The target is an ArsR family transcriptional regulator from Alphaproteobacteria, with this sequence: MRQAVTQEELEEAAGMFAALADPARLKILLRLGPGEMSVSDLTDALGEKLTTVSARLKVLYGARLVGRMRRGKQVFYHLADDHVMALVASAVDHACEDH

The starting design is a 94-residue minibinder: SLSRARELFEEFLRAARRGDFRRLLRAFLEFLDEYQDIRRAGDLSDDERRELRRLFRAVRRDMSDYRRRNPEAFRDEDFFFDYQSFIHDQLADD

All structures and binding effects here are predictions; none of these binders has been made or tested.

The site centers on the target's Leu50, which the binder's second and fourth helices surround with Leu32, Gln36, Tyr83 and Phe86. The second helix also meets the target's Thr43, Asp44, Lys49 and Thr51. The fourth helix and the loop before it reach the target's Ser40, Ser54 and Tyr61, along with strands bearing Arg68, Arg70, Gln74, Val75 and Tyr77. Each trial alters the best binder so far, called the incumbent.

## Trial 1: Arg40→Tyr

In the binder's second helix, Arg40 hydrogen-bonds to the target backbone at Thr43 and Glu48 and rests against Gly47. With tyrosine there, predicted affinity is essentially unchanged, and the starting design remains the incumbent. Tyr40 only grazes the target's Asp44, but a new salt bridge from the binder's Asp37 to the target's Lys49 may offset the lost bonds.

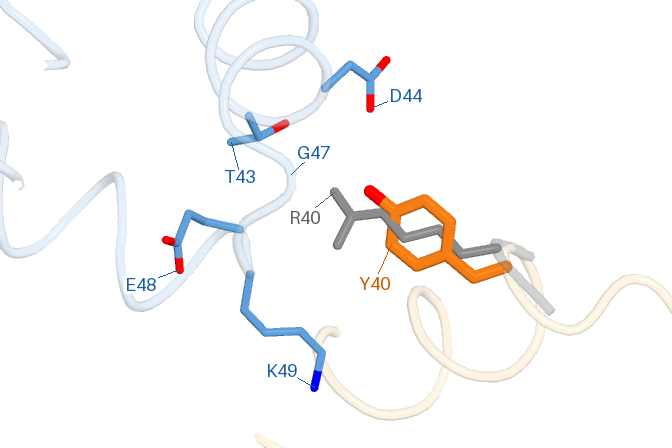
Arg40→Tyr, with the old side chain in gray, the new one in orange, and target residues including Thr43, Asp44 and Glu48 in blue. Each close-up shows one of several predicted models, with close polar atoms joined by dashes; the text counts only contacts that most of the models share.

## Trial 2: Phe86→His

Phe86, in the fourth helix, lies against the target's Leu50. The histidine variant is predicted to bind far worse and is dropped. It has no reliable placement on the target, so its contacts cannot be read. A smaller, more polar ring is probably a poor partner for leucine.

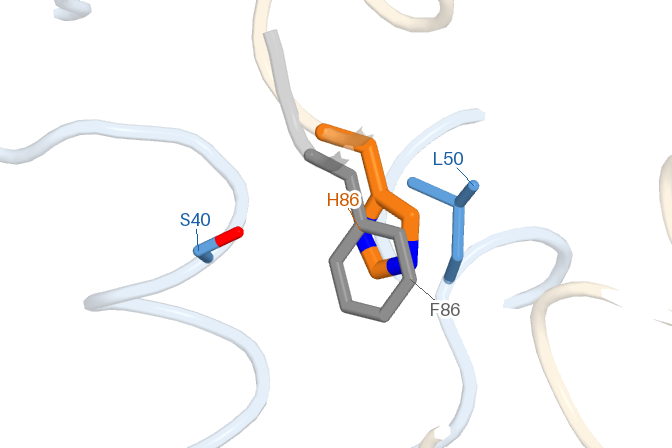
Phe86→His beside the target's Ser40 and Leu50.

## Trial 3: Asp82→Ser and Phe86→Ile

The binder's Asp82 hydrogen-bonds to the target's Ser54 and Tyr77 and touches Val39, while Phe86 covers Leu50. Replacing both is computed to be highly unfavorable, so the incumbent stands. No dependable complex emerges. Serine may be too short for those bonds, or isoleucine may fit less well than a flat ring; the pair cannot separate these explanations.

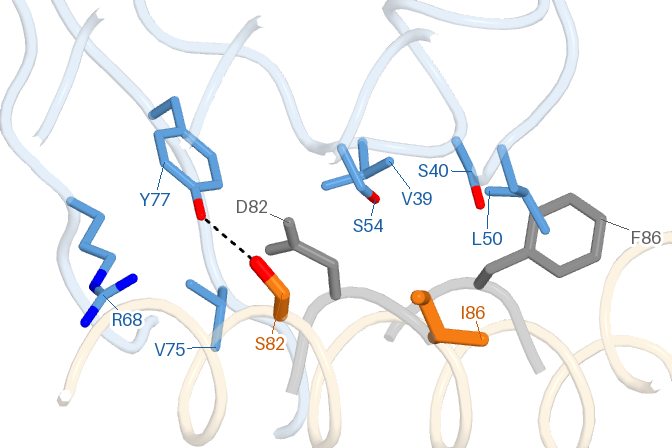
Asp82→Ser and Phe86→Ile near the target's Val39, Leu50, Ser54 and Tyr77.

## Trial 4: Phe86→Tyr

This change adds a hydroxyl to the ring that contacts the target's Leu50. The predicted effect is positive, and the variant becomes the incumbent. Tyr86 keeps the leucine contact and also reaches the target's Ser40. It likely preserves the nonpolar face of phenylalanine while offering a polar tip to a polar neighbor.

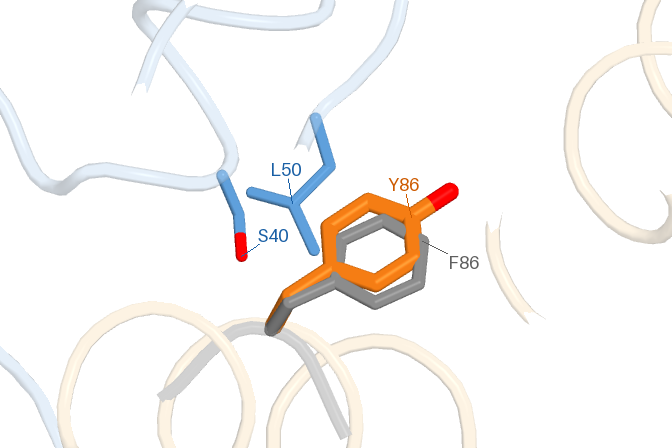
Phe86→Tyr with the target's Ser40 and Leu50.

## Trial 5: Gln36→Glu

Gln36, in the second helix, sits against the target's Lys49 and Leu50 and hydrogen-bonds to the Leu50 backbone. Glutamate is predicted to diminish binding and is not kept. Glu36 merely brushes the target's Glu48, and new salt bridges from the binder's Asp37 and Arg40 do not compensate. A carboxylate cannot donate a hydrogen bond as an amide can, and Glu48 may repel it.

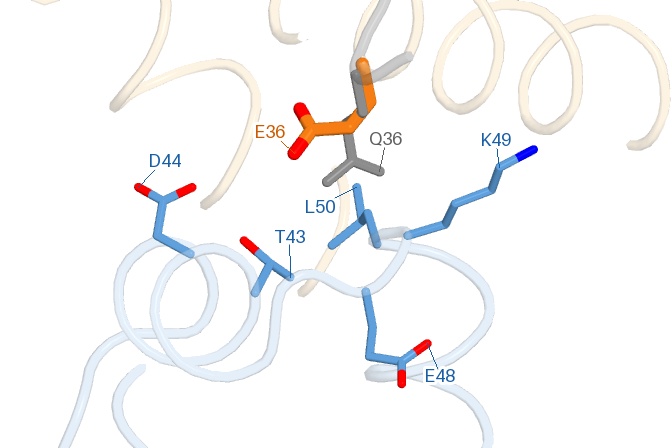
Gln36→Glu near the target's Glu48, Lys49 and Leu50.

## Trial 6: Asp89→Phe

From the fourth helix, Asp89 hydrogen-bonds to the target's Ser40 and Gln74. Predicted affinity is much lower with phenylalanine, so aspartate stays. The variant's position on the target is uncertain, but a bulky ring unable to make those bonds is plausibly a mismatch for this polar patch.

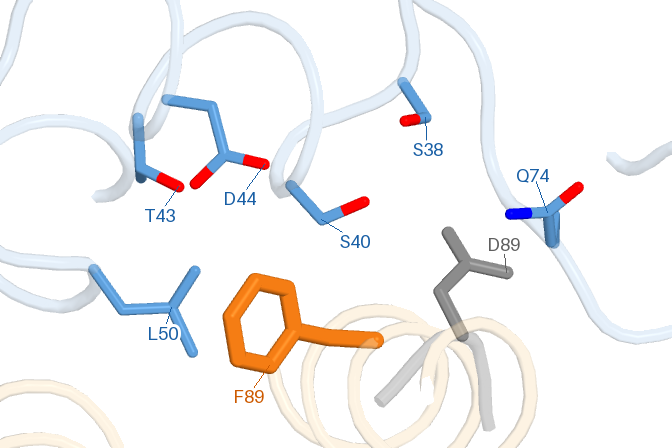
Asp89→Phe among target residues including Ser38, Ser40 and Gln74.

## Trial 7: Phe81→Glu

Phe81, also in the fourth helix, leans on the target's Arg70. Glutamate is predicted to boost binding, and it joins Tyr86 in the incumbent. Glu81 forms a salt bridge with that same arginine. Pairing the charges appears to be worth more than the ring contact, even though the binder's Asp78 loses a backbone hydrogen bond to the target's Arg68.

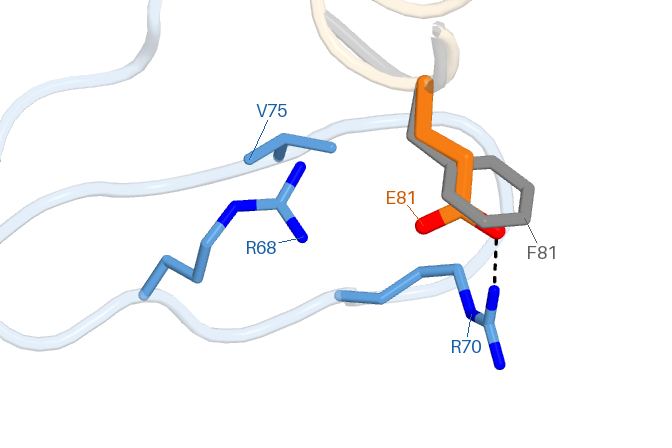
Phe81→Glu with the target's Arg68, Arg70 and Val75.

## Trial 8: Asp76→Ser and Ser85→Asp

Asp76 lies in a binder loop without lasting target contact. Ser85, in the fourth helix, nestles against the target's Gln74 and Val75 and hydrogen-bonds to the Val75 backbone. Together the changes have a strongly negative predicted effect and are discarded. Ser76 remains out of contact, while Asp85 retains the backbone bond but stops packing against Val75. The binder's Asp89 also loses its packing with Gln74. This casts suspicion on position 85 without isolating it.

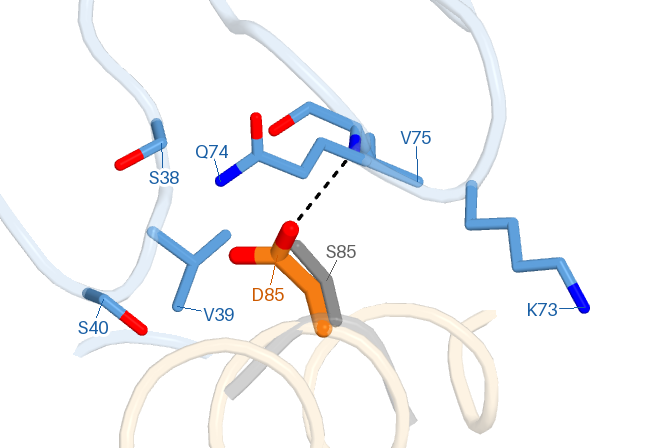
Ser85→Asp near the target's Lys73, Gln74 and Val75.

## Trial 9: Asp78→Pro and Ser85→His

The binder's loop residue Asp78 now only skims the target's Arg68, and Ser85 holds the target's Val75 backbone. This double variant is predicted to bind much worse, leaving the incumbent in place. Pro78 gains a backbone hydrogen bond to Arg68, whereas His85 touches the target's Lys73 and Gln74 and lets go of Val75. Contacts along the second helix shift too. Histidine may be too large here, though either change could contribute.

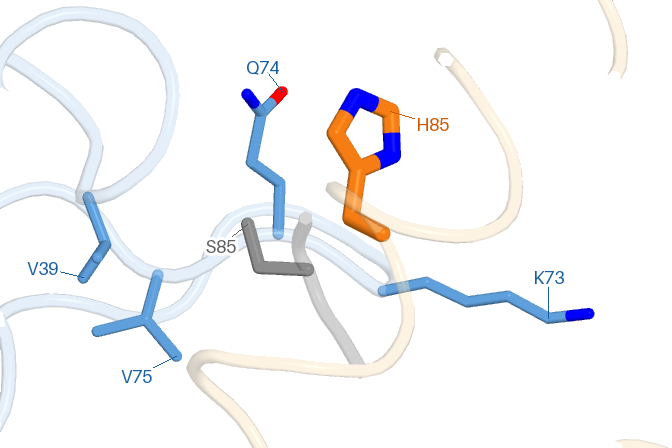
Ser85→His with the target's Val39, Lys73, Gln74 and Val75.

## Trial 10: Phe79→Trp and Ser85→Asp

Phe79 extends from the binder loop to sit among the target's Lys58, Tyr61, Arg68 and Tyr77, while Ser85 adjoins Gln74 and Val75. The combination is computed to be very unfavorable and is set aside. Without a trustworthy bound arrangement, contacts cannot show whether the larger ring adds to any trouble from aspartate.

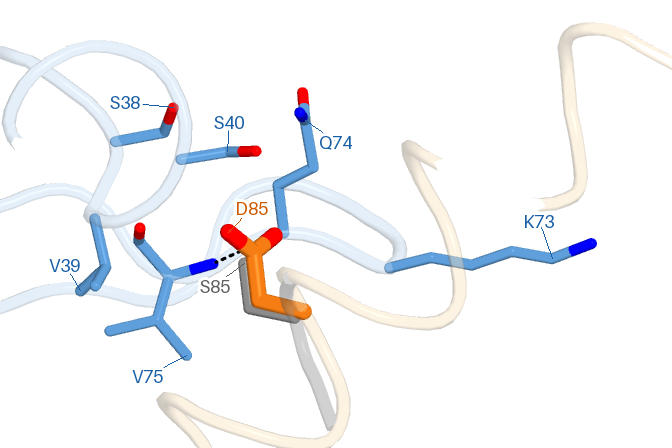
Ser85→Asp amid target residues including Ser40, Gln74 and Val75.

## Trial 11: Phe79→Trp and Tyr83→Ala

Tryptophan again replaces the ring beside the target's Lys58 and Tyr61, and alanine replaces Tyr83, which spans the target's Leu50, Thr51 and Ser54. Predicted affinity is far lower, and neither change is kept. Trp79 gives up the old contacts for a faint one with Ser54, and Ala83 scarcely reaches Leu50. Both positions lose their aromatic packing, perhaps one through excess bulk and the other through too little.

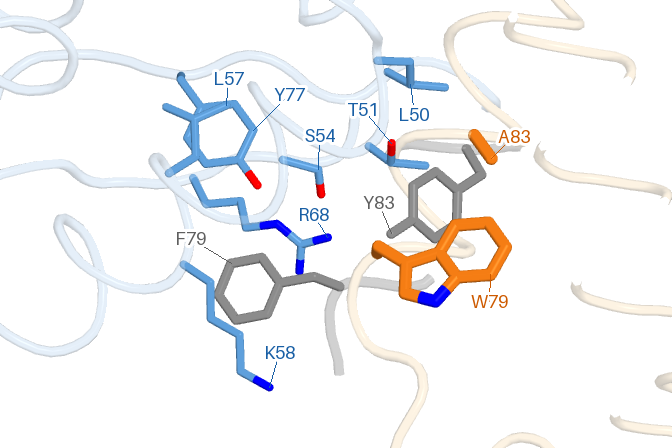
Phe79→Trp and Tyr83→Ala near the target's Leu50, Ser54, Lys58 and Arg68.

## Trial 12: Gln36→Val

In the incumbent, Gln36 hydrogen-bonds to the target backbone at Glu48 and Leu50 and lies along Lys49. The predicted effect of valine is negative, so the incumbent holds. Val36 makes no persistent target contact, and the binder's Arg40 takes over from Arg39 in pairing with the target's Asp44. In this background, the short nonpolar side chain apparently gains too little to repay the lost bonds.

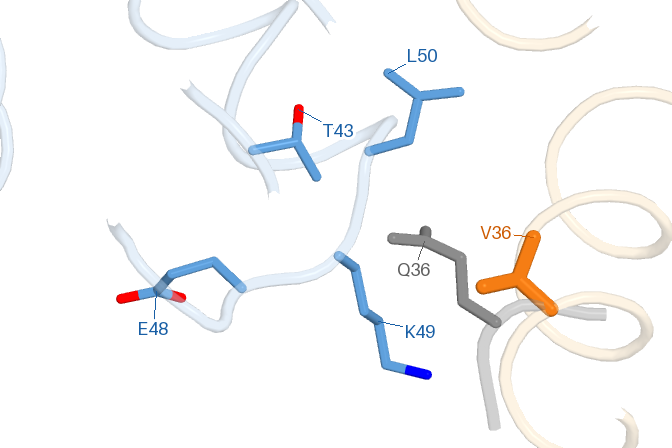
Gln36→Val with the target's Thr43, Glu48, Lys49 and Leu50.

## Trial 13: Asp78→Pro

Proline alone now replaces Asp78, a marginal neighbor of the target's Arg68. The predicted effect is neutral, and the change is not adopted. Pro78 touches Arg68 just as lightly, and the binder's Arg39 loses its salt bridge to the target's Asp44 at no evident cost. Since proline is tolerated, His85 is the likelier cause of the loss in trial 9.

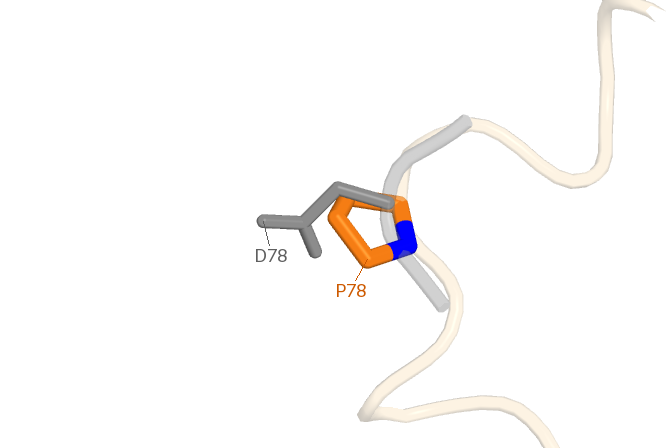
Asp78→Pro, with no target residue near enough to be shown.

## Trial 14: Ser85→Asp

Here the only change is to the serine that bonds to the target's Val75 backbone. It is predicted to diminish binding sharply and is rejected. Asp85 keeps that bond and the packing with Gln74 and Val75, so its own contacts do not explain the result. The binder's Asp89 again loses packing against the target's Gln74, suggesting that acids one helical turn apart interfere, or that charge is costly in this tight spot. This change alone could account for trials 8 and 10.

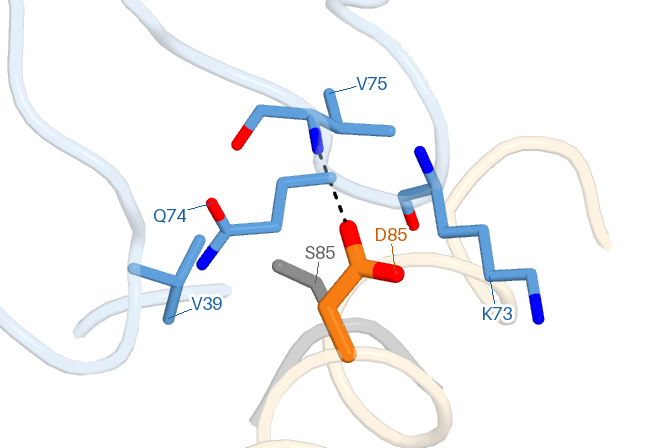
Ser85→Asp beside the target's Val39, Lys73, Gln74 and Val75.

## Trial 15: Gln36→Glu and Ser85→Asp

Both original residues bond to the target's backbone, Gln36 at Glu48 and Leu50, and Ser85 at Val75. With acids at both positions, the design is predicted to bind far worse and is dropped. It finds no convincing placement. Each change is unfavorable alone, and neither appears to rescue the other.

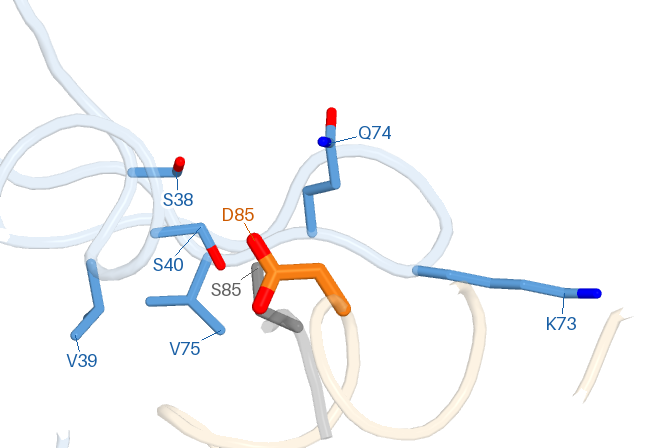
Ser85→Asp with target residues including Val39, Gln74 and Val75.

## Trial 16: Asp33→Tyr

Asp33, in the second helix, touches the target's Lys49 and hydrogen-bonds to Thr51. Tyrosine is computed to be strongly unfavorable, so aspartate remains. The modelled complex is too uncertain to supply contacts. A compact acid probably suits this spot beside a lysine and a threonine, where a long aromatic side chain could clash.

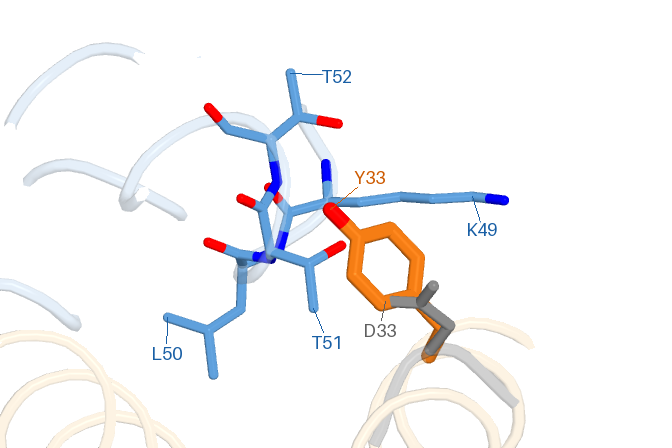
Asp33→Tyr superimposed on the earlier design's pose, with the target's Lys49, Leu50, Thr51 and Thr52.

## Trial 17: Asp37→Glu and Phe56→Leu

Asp37, in the second helix, makes glancing contact with the target's Lys49; Phe56, in the third, has no regular target partner. Predicted affinity is higher, and both changes enter the incumbent. Neither new residue contacts the target consistently, so the interface offers no explanation. Glutamate's greater preference for helices or altered packing within the binder might help, but neither change can be credited alone.

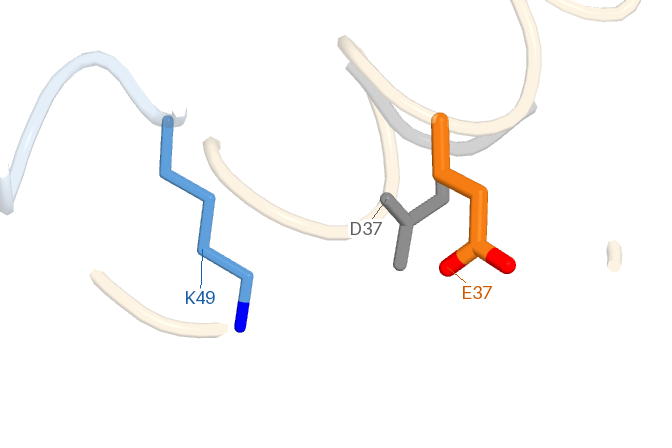
Asp37→Glu near the target's Lys49.

## Trial 18: Gln36→Val and Tyr86→Phe

Gln36 contacts the target's Lys49 and bonds to the Leu50 backbone, while Tyr86 rests on Ser40 and Leu50. The variant is predicted to bind better and becomes the incumbent. Val36 lightly touches the target's Thr43, Glu48 and Leu50, and Phe86 retains tyrosine's contacts. The binder's Leu32 now packs against Leu50, and its Asp33 gains hydrogen bonds to the target backbone at Leu50 and Thr51.

Valine and phenylalanine each fare worse than the residue they replace in earlier single comparisons. Trimming both side chains may let the helices settle more closely around Leu50, although Glu37 and Leu56 could also alter the context.

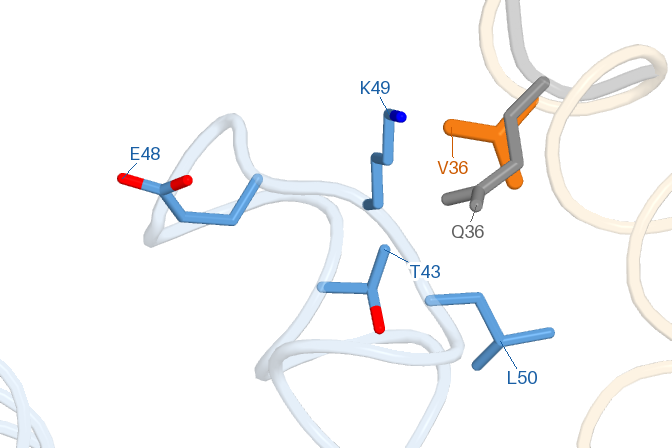
Gln36→Val beside the target's Thr43, Glu48, Lys49 and Leu50.

## The resulting design

The best design overall comes from trial 18 and is predicted to bind far better than the start, with a confidently modelled interface. It carries Gln36→Val, Asp37→Glu, Phe56→Leu and Phe81→Glu, and position 86 is back to phenylalanine.

Its sequence is: SLSRARELFEEFLRAARRGDFRRLLRAFLEFLDEYVEIRRAGDLSDDERRELRRLLRAVRRDMSDYRRRNPEAFRDEDFFEDYQSFIHDQLADD

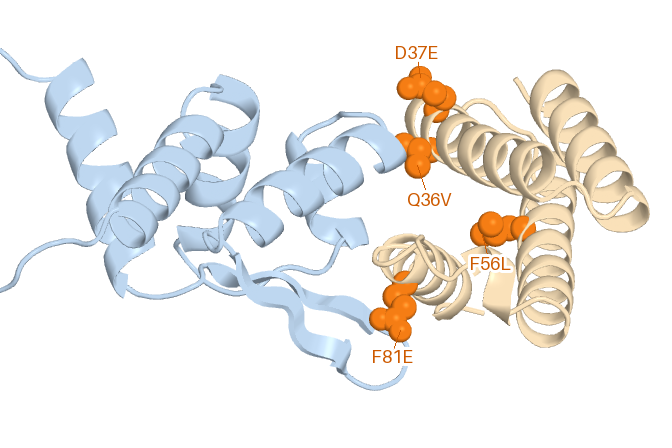
The final complex, with the target in pale blue, the binder in pale orange, and side chains that differ from the start as orange spheres.

## What this target wants

The predictions favor nonpolar cover for the target's Leu50, supplied by the binder's Leu32, Tyr83 and either phenylalanine or tyrosine at 86, depending on context. The binder's Phe79 adds a ring against the target's Lys58, Tyr61 and Arg68.

Around this core, they favor compact polar binder residues: Asp33 for the target's Thr51 and nearby backbone, Asp82 for Ser54, Arg68 and Tyr77, Ser85 for the Val75 backbone, and Asp89 for Ser40 and Gln74. Glutamate at 81 complements the target's Arg70. The evidence for binder positions 79, 82 and 83 comes only from contacts and paired changes.

The predictions argue against aromatic bulk at binder positions 33 and 89, histidine at 86, glutamate at 36, and aspartate or probably histidine at 85. Positions 40 and 78 tolerate the replacements tried, while valine at 36 is favored only in combination with other changes.